# Editing a nanobody against a DUF4364 family protein

The nanobody covers a mostly helical surface of a bacterial DUF4364 family protein, with nonpolar side chains, polar groups and neighbouring loops all within reach. Every structure and change in binding described here comes from a computer model, not from measurement.

Target: MAKDSMVLCGANSYEEKYYLGESFRSLPQSVQDELKIMCVLFVHDVGGIFLIEYDAEGKLQFKTEAAEGDYTYDEIGAALKVKELQRKKEGLMRSLELYYQVVIDGAREIHV

Starting nanobody: QVQLVESGGGVVQAGGSLRLSCAASGSLSNVLLRAWYRQAPGNVRRLVAAIAATESRTNYEDSVRGRFTISRDNAENTVSLQMNSLKPEDTAIYYCNVQLYDLAVGDLLLSWGQGTQVTVSS

Predicted complex (target, then binder):
Amino acid sequence: MAKDSMVLCGANSYEEKYYLGESFRSLPQSVQDELKIMCVLFVHDVGGIFLIEYDAEGKLQFKTEAAEGDYTYDEIGAALKVKELQRKKEGLMRSLELYYQVVIDGAREIHV
Amino acid sequence: QVQLVESGGGVVQAGGSLRLSCAASGSLSNVLLRAWYRQAPGNVRRLVAAIAATESRTNYEDSVRGRFTISRDNAENTVSLQMNSLKPEDTAIYYCNVQLYDLAVGDLLLSWGQGTQVTVSS
Repeated sequence: MAKDSMVLCGANSYEEKYYLGESFRSLPQSVQDELKIMCVLFVHDVGGIFLIEYDAEGKLQFKTEAAEGDYTYDEIGAALKVKELQRKKEGLMRSLELYYQVVIDGAREIHV
Repeated sequence: QVQLVESGGGVVQAGGSLRLSCAASGSLSNVLLRAWYRQAPGNVRRLVAAIAATESRTNYEDSVRGRFTISRDNAENTVSLQMNSLKPEDTAIYYCNVQLYDLAVGDLLLSWGQGTQVTVSS
């Protein structure tokens, strides 16, 4: 949600919309599809709004949000589902973090 | 999956130039970027230059910026590294690299070539 973050992708269950950051339309279609499926299924299961963003250090953060007045939103359940998804998609996140670091953020010293 | 073959290494005097080439074969559909890394004796393998798979974005290590140019030839599935104004500290084994996301495993995969030696004499 901070102005300095870069949004990778997200989904909004209230508007039934998916969003992919413009800088990432150059990703292979299969990766774009996996991101879409992941975000859409998450909000279908959890409700609310789901965002995946790069922080200032280039690490991906999962953010969830409920609209004001949405008393059906289970914040504890959402947090647990985020942790499960992070574990399940660790490889994808690691791939996208390295990609961001190398060619989008332009880090000057990288070793593997 | 992806096989990489480097060529173009050798011995050159300081101030000289070399052009490294890396031919790729195999499945390239999920490649995110292609890169050159290098490893000097007693050191870790470090990024030299990278280029995104589907656009012109590039990145360079500070010590080579302005001297080295990475380029991509999609018709030949080849990535090249033009190295100008070479210095003795550029001496290293240079490795071609592909970063891809392996859909079957669901994980990052880094594919590497065998390495090609570059030696810059004073």

Numbering runs sequentially along each chain, without antibody conventions. Each trial edits the binder's working design, the best so far, and is compared with it.

## Trial 1: S29L, T54I, Y101Q, L103V

Problem: Binder Tyr101, in CDR3, lies against target Val31, Gly91, Leu92 and Ser95 and hydrogen-bonds to Glu34. Binder Ser29 grazes target Pro28, Thr54 bonds to the target's Ser26 backbone, and Leu103 meets target Ser30. What do S29L, T54I, Y101Q and L103V do?

Solution: Predicted affinity falls sharply. Binder Leu29 and Ile54 find no lasting partner, while Gln101 and Val103 only brush target Ser30. Losing the ring's broad contact is a plausible cause, though the edits cannot be separated.

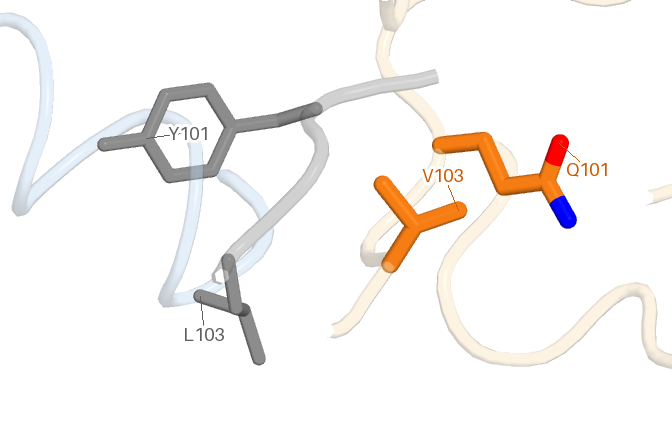
Y101Q and L103V, with the old binder laid onto the new pose, old side chains gray, new ones orange, and no target residue (otherwise blue) near enough to draw. Only one of the repeated predictions is pictured each time, with dashes for its possible hydrogen bonds; the text follows the consensus of the predictions, so the two can differ.

## Trial 2: N30G, S56D

Problem: Binder Asn30, in CDR1, hydrogen-bonds to target Ser30; Ser56, in CDR2, has no regular partner. How do N30G and S56D fare?

Solution: The variant comes out ahead in the prediction and becomes the working design. Neither new residue makes a firm contact, but the binder resettles: its Leu32 trades target Tyr99 for Val31 and Leu96, and its Leu33 trades target Val103 for Leu98. This nonpolar fit may explain the gain.

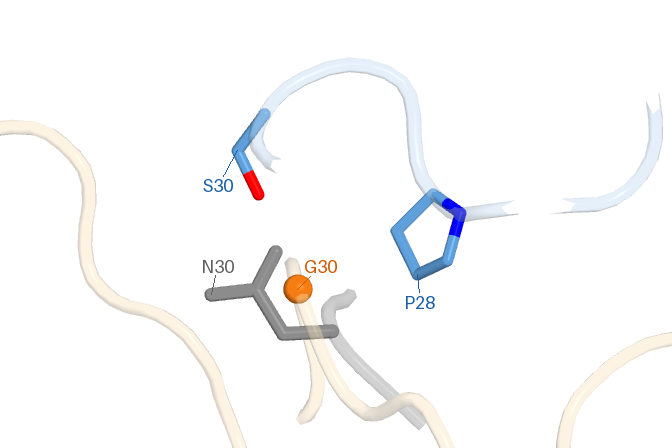
N30G beside target Pro28 and Ser30.

## Trial 3: G30D, I51P, E55N, N59R

Problem: Binder Gly30 and Ile51 touch the target lightly, Glu55 bonds to target Ser26, and Asn59 bonds to the target backbone at Gln101, Gly106 and Arg108. What follows from G30D, I51P, E55N and N59R?

Solution: Predicted affinity is much lower, and the model cannot place the binder reliably. Proline may disturb the strand entering CDR2, or arginine may crowd the target backbone, but no contacts are available to decide.

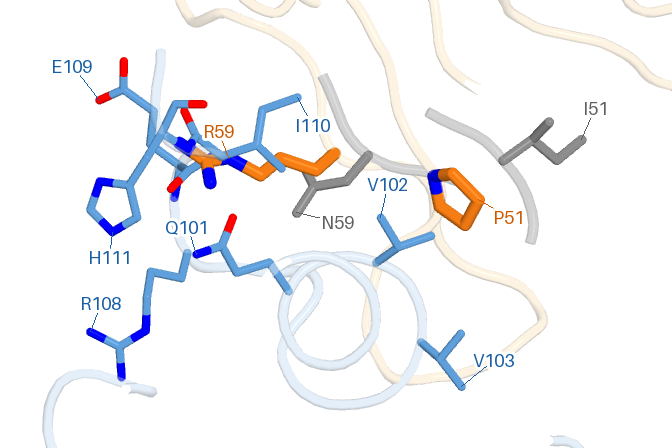
N59R and I51P laid onto the earlier pose, near target Gln101 to Val103 and Arg108 to His111.

## Trial 4: Y101T, L103I

Problem: Binder Tyr101 now spans target Ser30, Val31, Glu34 and Leu92, and binder Leu103 rests on target Glu34. Where do Y101T and L103I lead?

Solution: The variant lands far behind in the prediction. The binder moves, and although its Ile103 keeps target Glu34, its Thr101 makes only glancing contacts. Threonine is probably too short to replace the ring.

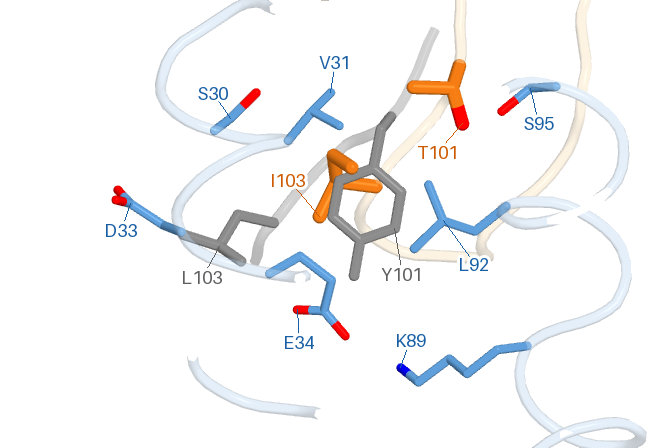
Y101T and L103I among target Ser30, Val31, Glu34 and Leu92.

## Trial 5: V31L, E55F, L103V, G106E

Problem: Binder Val31 skims target Pro28, Glu55 bonds to target Ser26, Leu103 meets target Glu34, and Gly106 makes a backbone hydrogen bond to target Lys89. What about V31L, E55F, L103V and G106E?

Solution: Predicted affinity falls. Binder Leu31 still skims the proline and Phe55 still touches the serine, but both hydrogen bonds go, and Val103 loses target Glu34. These losses may add up.

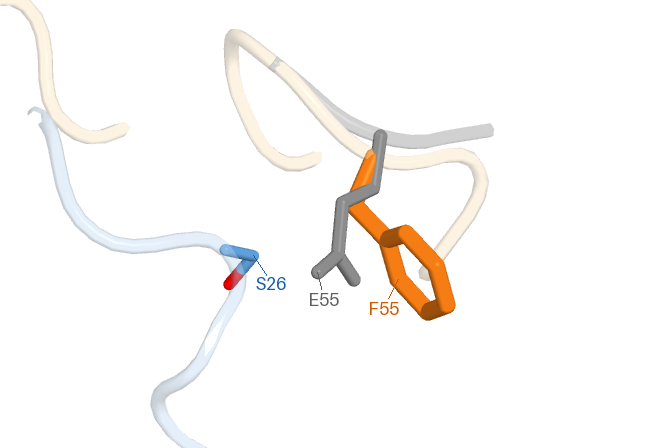
E55F at target Ser26, with the old binder laid onto the new pose.

## Trial 6: L33S, E55I, N59H, L108G

Problem: Binder Leu33 covers target Leu98, Tyr99 and Val102, and Leu108 covers target Gly91 and Ser95. Binder Glu55 and Asn59 hold their hydrogen bonds. What is the effect of L33S, E55I, N59H and L108G?

Solution: Predicted affinity is about level, so the working design stays. Binder Ser33 loses most contact and Ile55 touches target Ser26 without bonding. However, the binder repositions, with His59 bonding to the target's Val102 backbone and its own Gly108 backbone to target Ser95. Gains perhaps offset losses.

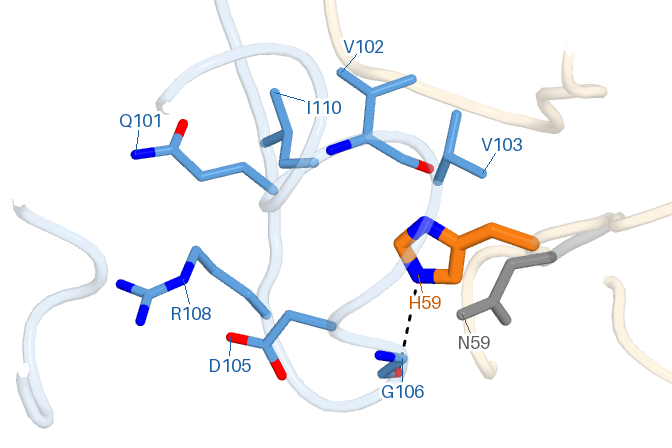
N59H near target Gln101, Val102, Val103 and Gly106, with the old binder laid onto the new pose.

## Trial 7: G30F, Y101V

Problem: Binder Gly30 sits lightly by target Pro28 and Ser30, while Tyr101 bonds to target Ser30 and Glu34. How does the design respond to G30F and Y101V?

Solution: Predicted affinity drops steeply. In an altered pose, binder Phe30 meets target Ser30, and Val101 reaches target Leu92 and Ser95 but not Val31 or Glu34. A ring added in CDR1 apparently cannot make up for one removed from CDR3.

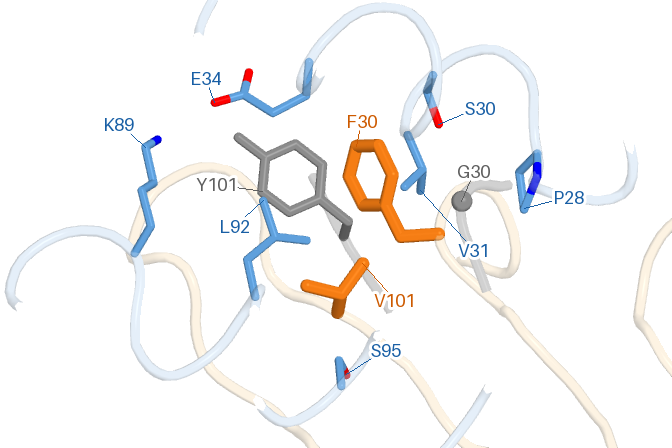
Y101V and G30F around target Pro28, Ser30, Val31, Glu34 and Leu92.

## Trial 8: L108V

Problem: Binder Leu108, in CDR3, lies against target Gly91 and Ser95. What does L108V do alone?

Solution: Predicted affinity rises, and the edit is carried forward. Binder Val108 keeps both contacts and adds target Leu92. A compact, branched side chain probably sits more snugly on this helix, where glycine leaves a shallow surface.

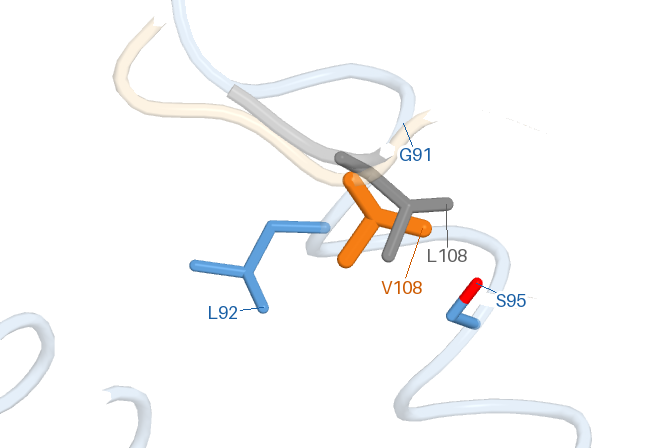
L108V against target Gly91, Leu92 and Ser95.

## Trial 9: R57K, Y101F

Problem: Binder Arg57 lies along target Val102 and Val103, bonding to the latter's backbone. Binder Tyr101 bonds to target Glu34. What happens with R57K and Y101F?

Solution: The prediction is essentially unchanged, and neither edit is kept. Both hydrogen bonds vanish, yet binder Lys57 retains the valines, and Phe101 covers target Ser30, Val31, Glu34 and Leu92. The ring seems to matter more than its hydroxyl.

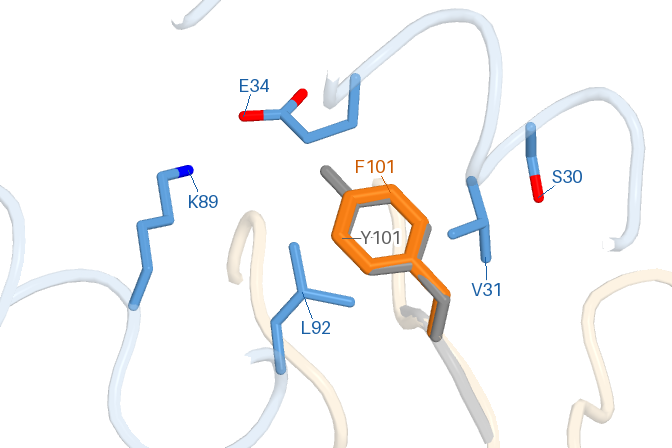
Y101F among target Ser30, Val31, Glu34 and Leu92.

## Trial 10: L32Y, L33V, A52T, D107E

Problem: Binder Leu32 nestles among target Pro28, Val31 and Leu96, with Leu33 on the target's Leu98 patch and Ala52 near target Val102. Binder Asp107 bonds to the target backbone at Gly91 and Leu92. How do L32Y, L33V, A52T and D107E compare?

Solution: Predicted affinity is far lower. Binder Tyr32 and Thr52 gain contacts, but the binder is displaced, Val33 misses target Leu98, and Glu107 swaps the backbone bonds for a salt bridge with target Arg94. The larger side chains may force a poorer fit overall.

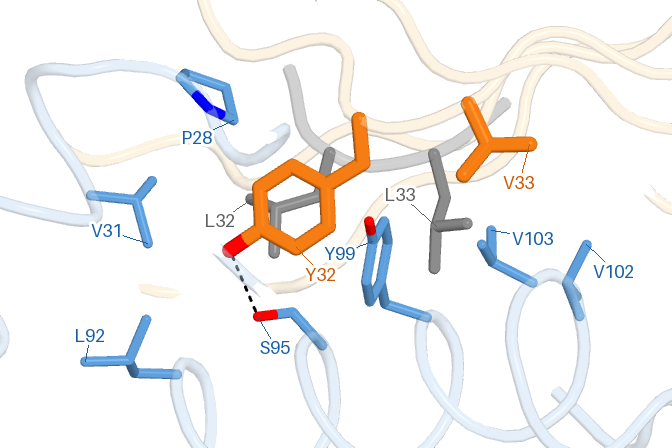
L32Y and L33V near target Pro28, Val31, Ser95, Tyr99 and Val103.

## Trial 11: G30V, E55W, R57L, T58V

Problem: Binder Glu55 and Arg57 bond to target Ser26 and Val103 respectively, while Gly30 and Thr58 make faint contacts. What comes of G30V, E55W, R57L and T58V?

Solution: This variant finishes behind in the prediction. Binder Val30 meets target Pro28, Trp55 meets target Arg25 and Ser26, and Leu57 keeps target Val103. Both hydrogen bonds disappear, and binder Leu32 slides off target Val31 and Leu96. The added nonpolar surface seems not to repay these losses.

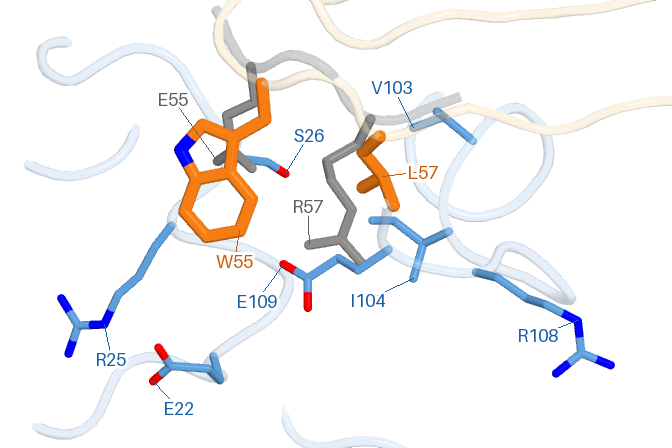
R57L and E55W near target Arg25, Ser26 and Val103, with the old binder laid onto the new pose.

## Trial 12: L33V, R57K

Problem: Binder Leu33 touches target Leu98, Tyr99 and Val102, and Arg57 adjoins target Val102 and Val103. What do L33V and R57K change?

Solution: Predicted affinity holds roughly steady, and the working design stands. Binder Val33 keeps target Leu98 and Tyr99, and Lys57 keeps both valines. These similar side chains probably preserve enough contact.

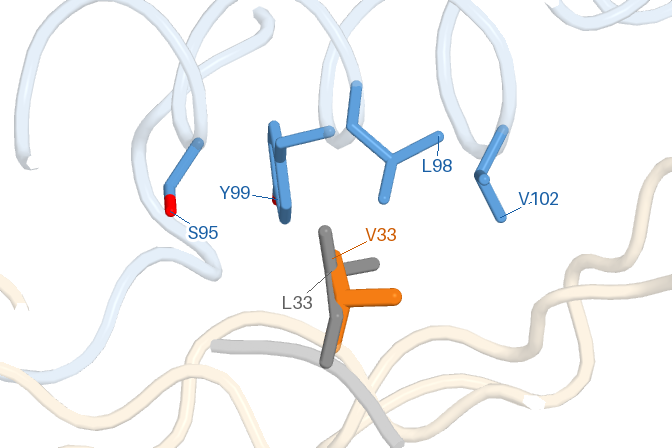
L33V beside target Ser95, Leu98, Tyr99 and Val102.

## Trial 13: V31R, Y101H

Problem: Binder Val31 just reaches target Pro28, and Tyr101 lies over target Ser30, Val31 and Glu34. How do V31R and Y101H perform?

Solution: Predicted affinity plunges, and no dependable complex emerges. Histidine's smaller, more polar ring may suit this partly nonpolar site poorly, but the arginine could also be responsible.

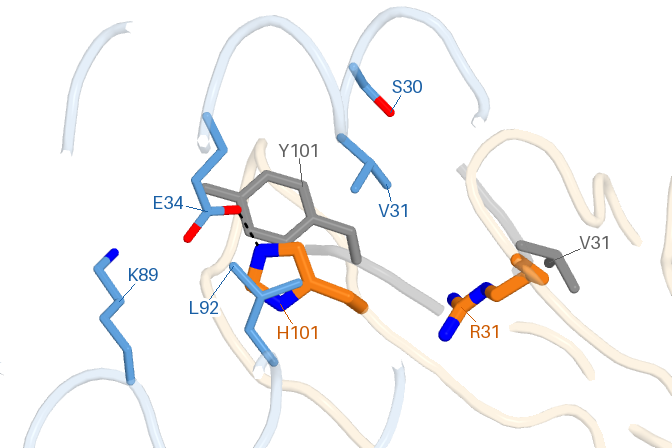
Y101H and V31R, with target Ser30, Val31, Glu34, Lys89 and Leu92.

## Trial 14: D107I

Problem: Binder Asp107, in CDR3, touches target Lys89 and Gly91 and bonds to the backbone of target Gly91 and Leu92. What does D107I do?

Solution: This single edit comes out far behind in the prediction. Binder Ile107 has no lasting contact, and its neighbour Gly106 loses the bond to target Lys89. Aspartate likely anchors the loop by accepting hydrogen bonds from backbone amides, which an isoleucine side chain cannot do.

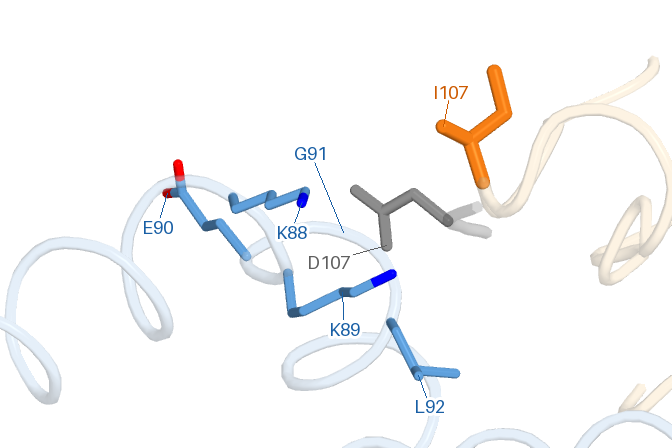
D107I beside target Lys88 to Leu92.

## Trial 15: V31I, N59D, D107I, L110G

Problem: Binder Asn59 bonds to the target's Gln101 backbone and Asp107 to its Gly91 and Leu92 backbone. Binder Val31 and Leu110 graze target Pro28 and Ser95 respectively. What results from V31I, N59D, D107I and L110G?

Solution: Predicted affinity is again far lower, with the binder's placement uncertain. D107I causes a large predicted loss alone, so this says little about the other edits.

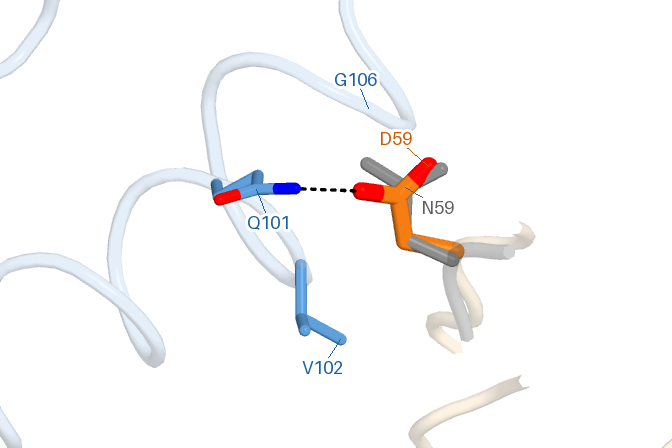
N59D near target Gln101, Val102 and Gly106.

## Trial 16: T58I, Y101Q

Problem: Binder Thr58 brushes target Val102, while Tyr101 covers target Ser30, Val31 and Glu34. Where do T58I and Y101Q leave the design?

Solution: They leave it far behind in the prediction. Binder Ile58 makes no regular contact. Binder Gln101 touches target Val31 and Leu92 and bonds to Ser95, but gives up Glu34 as the binder shifts. A flexible amide seems a poor substitute for the ring.

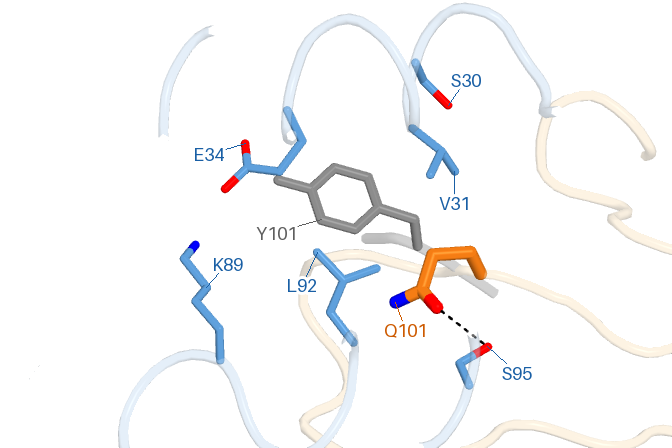
Y101Q among target Val31, Glu34, Leu92 and Ser95.

## Trial 17: G30N, T54N, Y101F, G106R

Problem: Binder Gly30 skims target Ser30, Thr54 bonds to the target's Ser26 backbone, Tyr101 to target Glu34, and Gly106 to target Lys89. What is the outcome of G30N, T54N, Y101F and G106R?

Solution: Predicted affinity is higher, and all the edits are kept. Binder Asn30 restores the bond to target Ser30, Asn54 keeps its bond and lies closer against target Ser26, and Phe101 adds target Leu92. Binder Arg106 forms a salt bridge with target Glu34 and retains the backbone bond to target Lys89, despite their like charges. Arginine may take over the glutamate that tyrosine releases, though no edit is isolated.

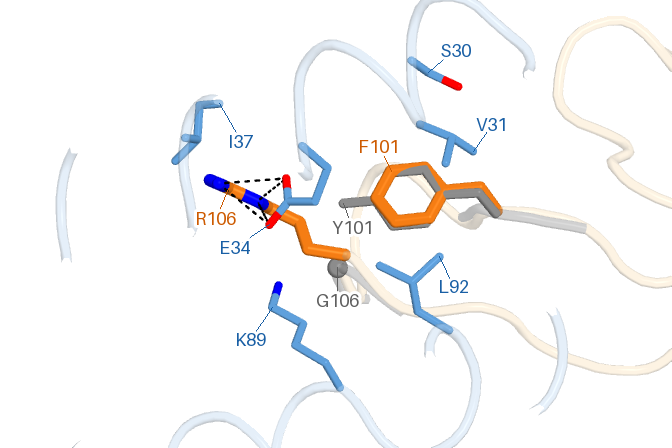
Y101F and G106R near target Val31, Glu34, Ile37, Lys89 and Leu92.

## The resulting design

Trial 17 gives the best design, with a confidently modelled interface and predicted affinity far above the start. It carries T54N, S56D, Y101F, G106R and L108V; position 30 has returned to asparagine.

Final nanobody: QVQLVESGGGVVQAGGSLRLSCAASGSLSNVLLRAWYRQAPGNVRRLVAAIAANEDRTNYEDSVRGRFTISRDNAENTVSLQMNSLKPEDTAIYYCNVQLFDLAVRDVLLSWGQGTQVTVSS

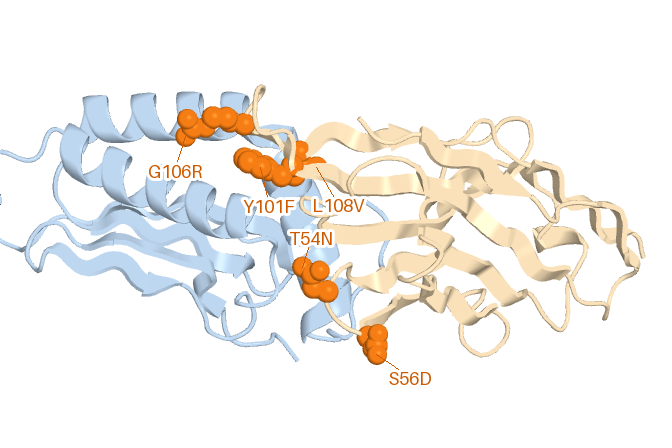
The whole final complex, target pale blue and binder pale orange, with side chains that differ from the start as orange spheres.

## What this target wants

The predictions favor an interface led by CDR3. Binder position 101 suits phenylalanine or tyrosine over target Val31, Glu34 and Leu92. Position 107 suits aspartate against the target's Gly91 and Leu92 backbone, and position 108 prefers valine to leucine. Both preferences rest on single edits. Arginine at binder 106, paired with target Glu34, is promising but untested alone.

Around these, the predictions favor binder Leu32 against target Val31 and Leu96, and leucine or valine at 33 against target Leu98 and Tyr99. Polar side chains at binder 54, 55 and 59 supply hydrogen bonds, though not all appear essential, and 57 accepts arginine or lysine.

Avoid isoleucine at binder 107 and small or polar replacements for the ring at 101, which always accompany large predicted losses. Be wary of added bulk that moves the binder, even when it brings new contacts.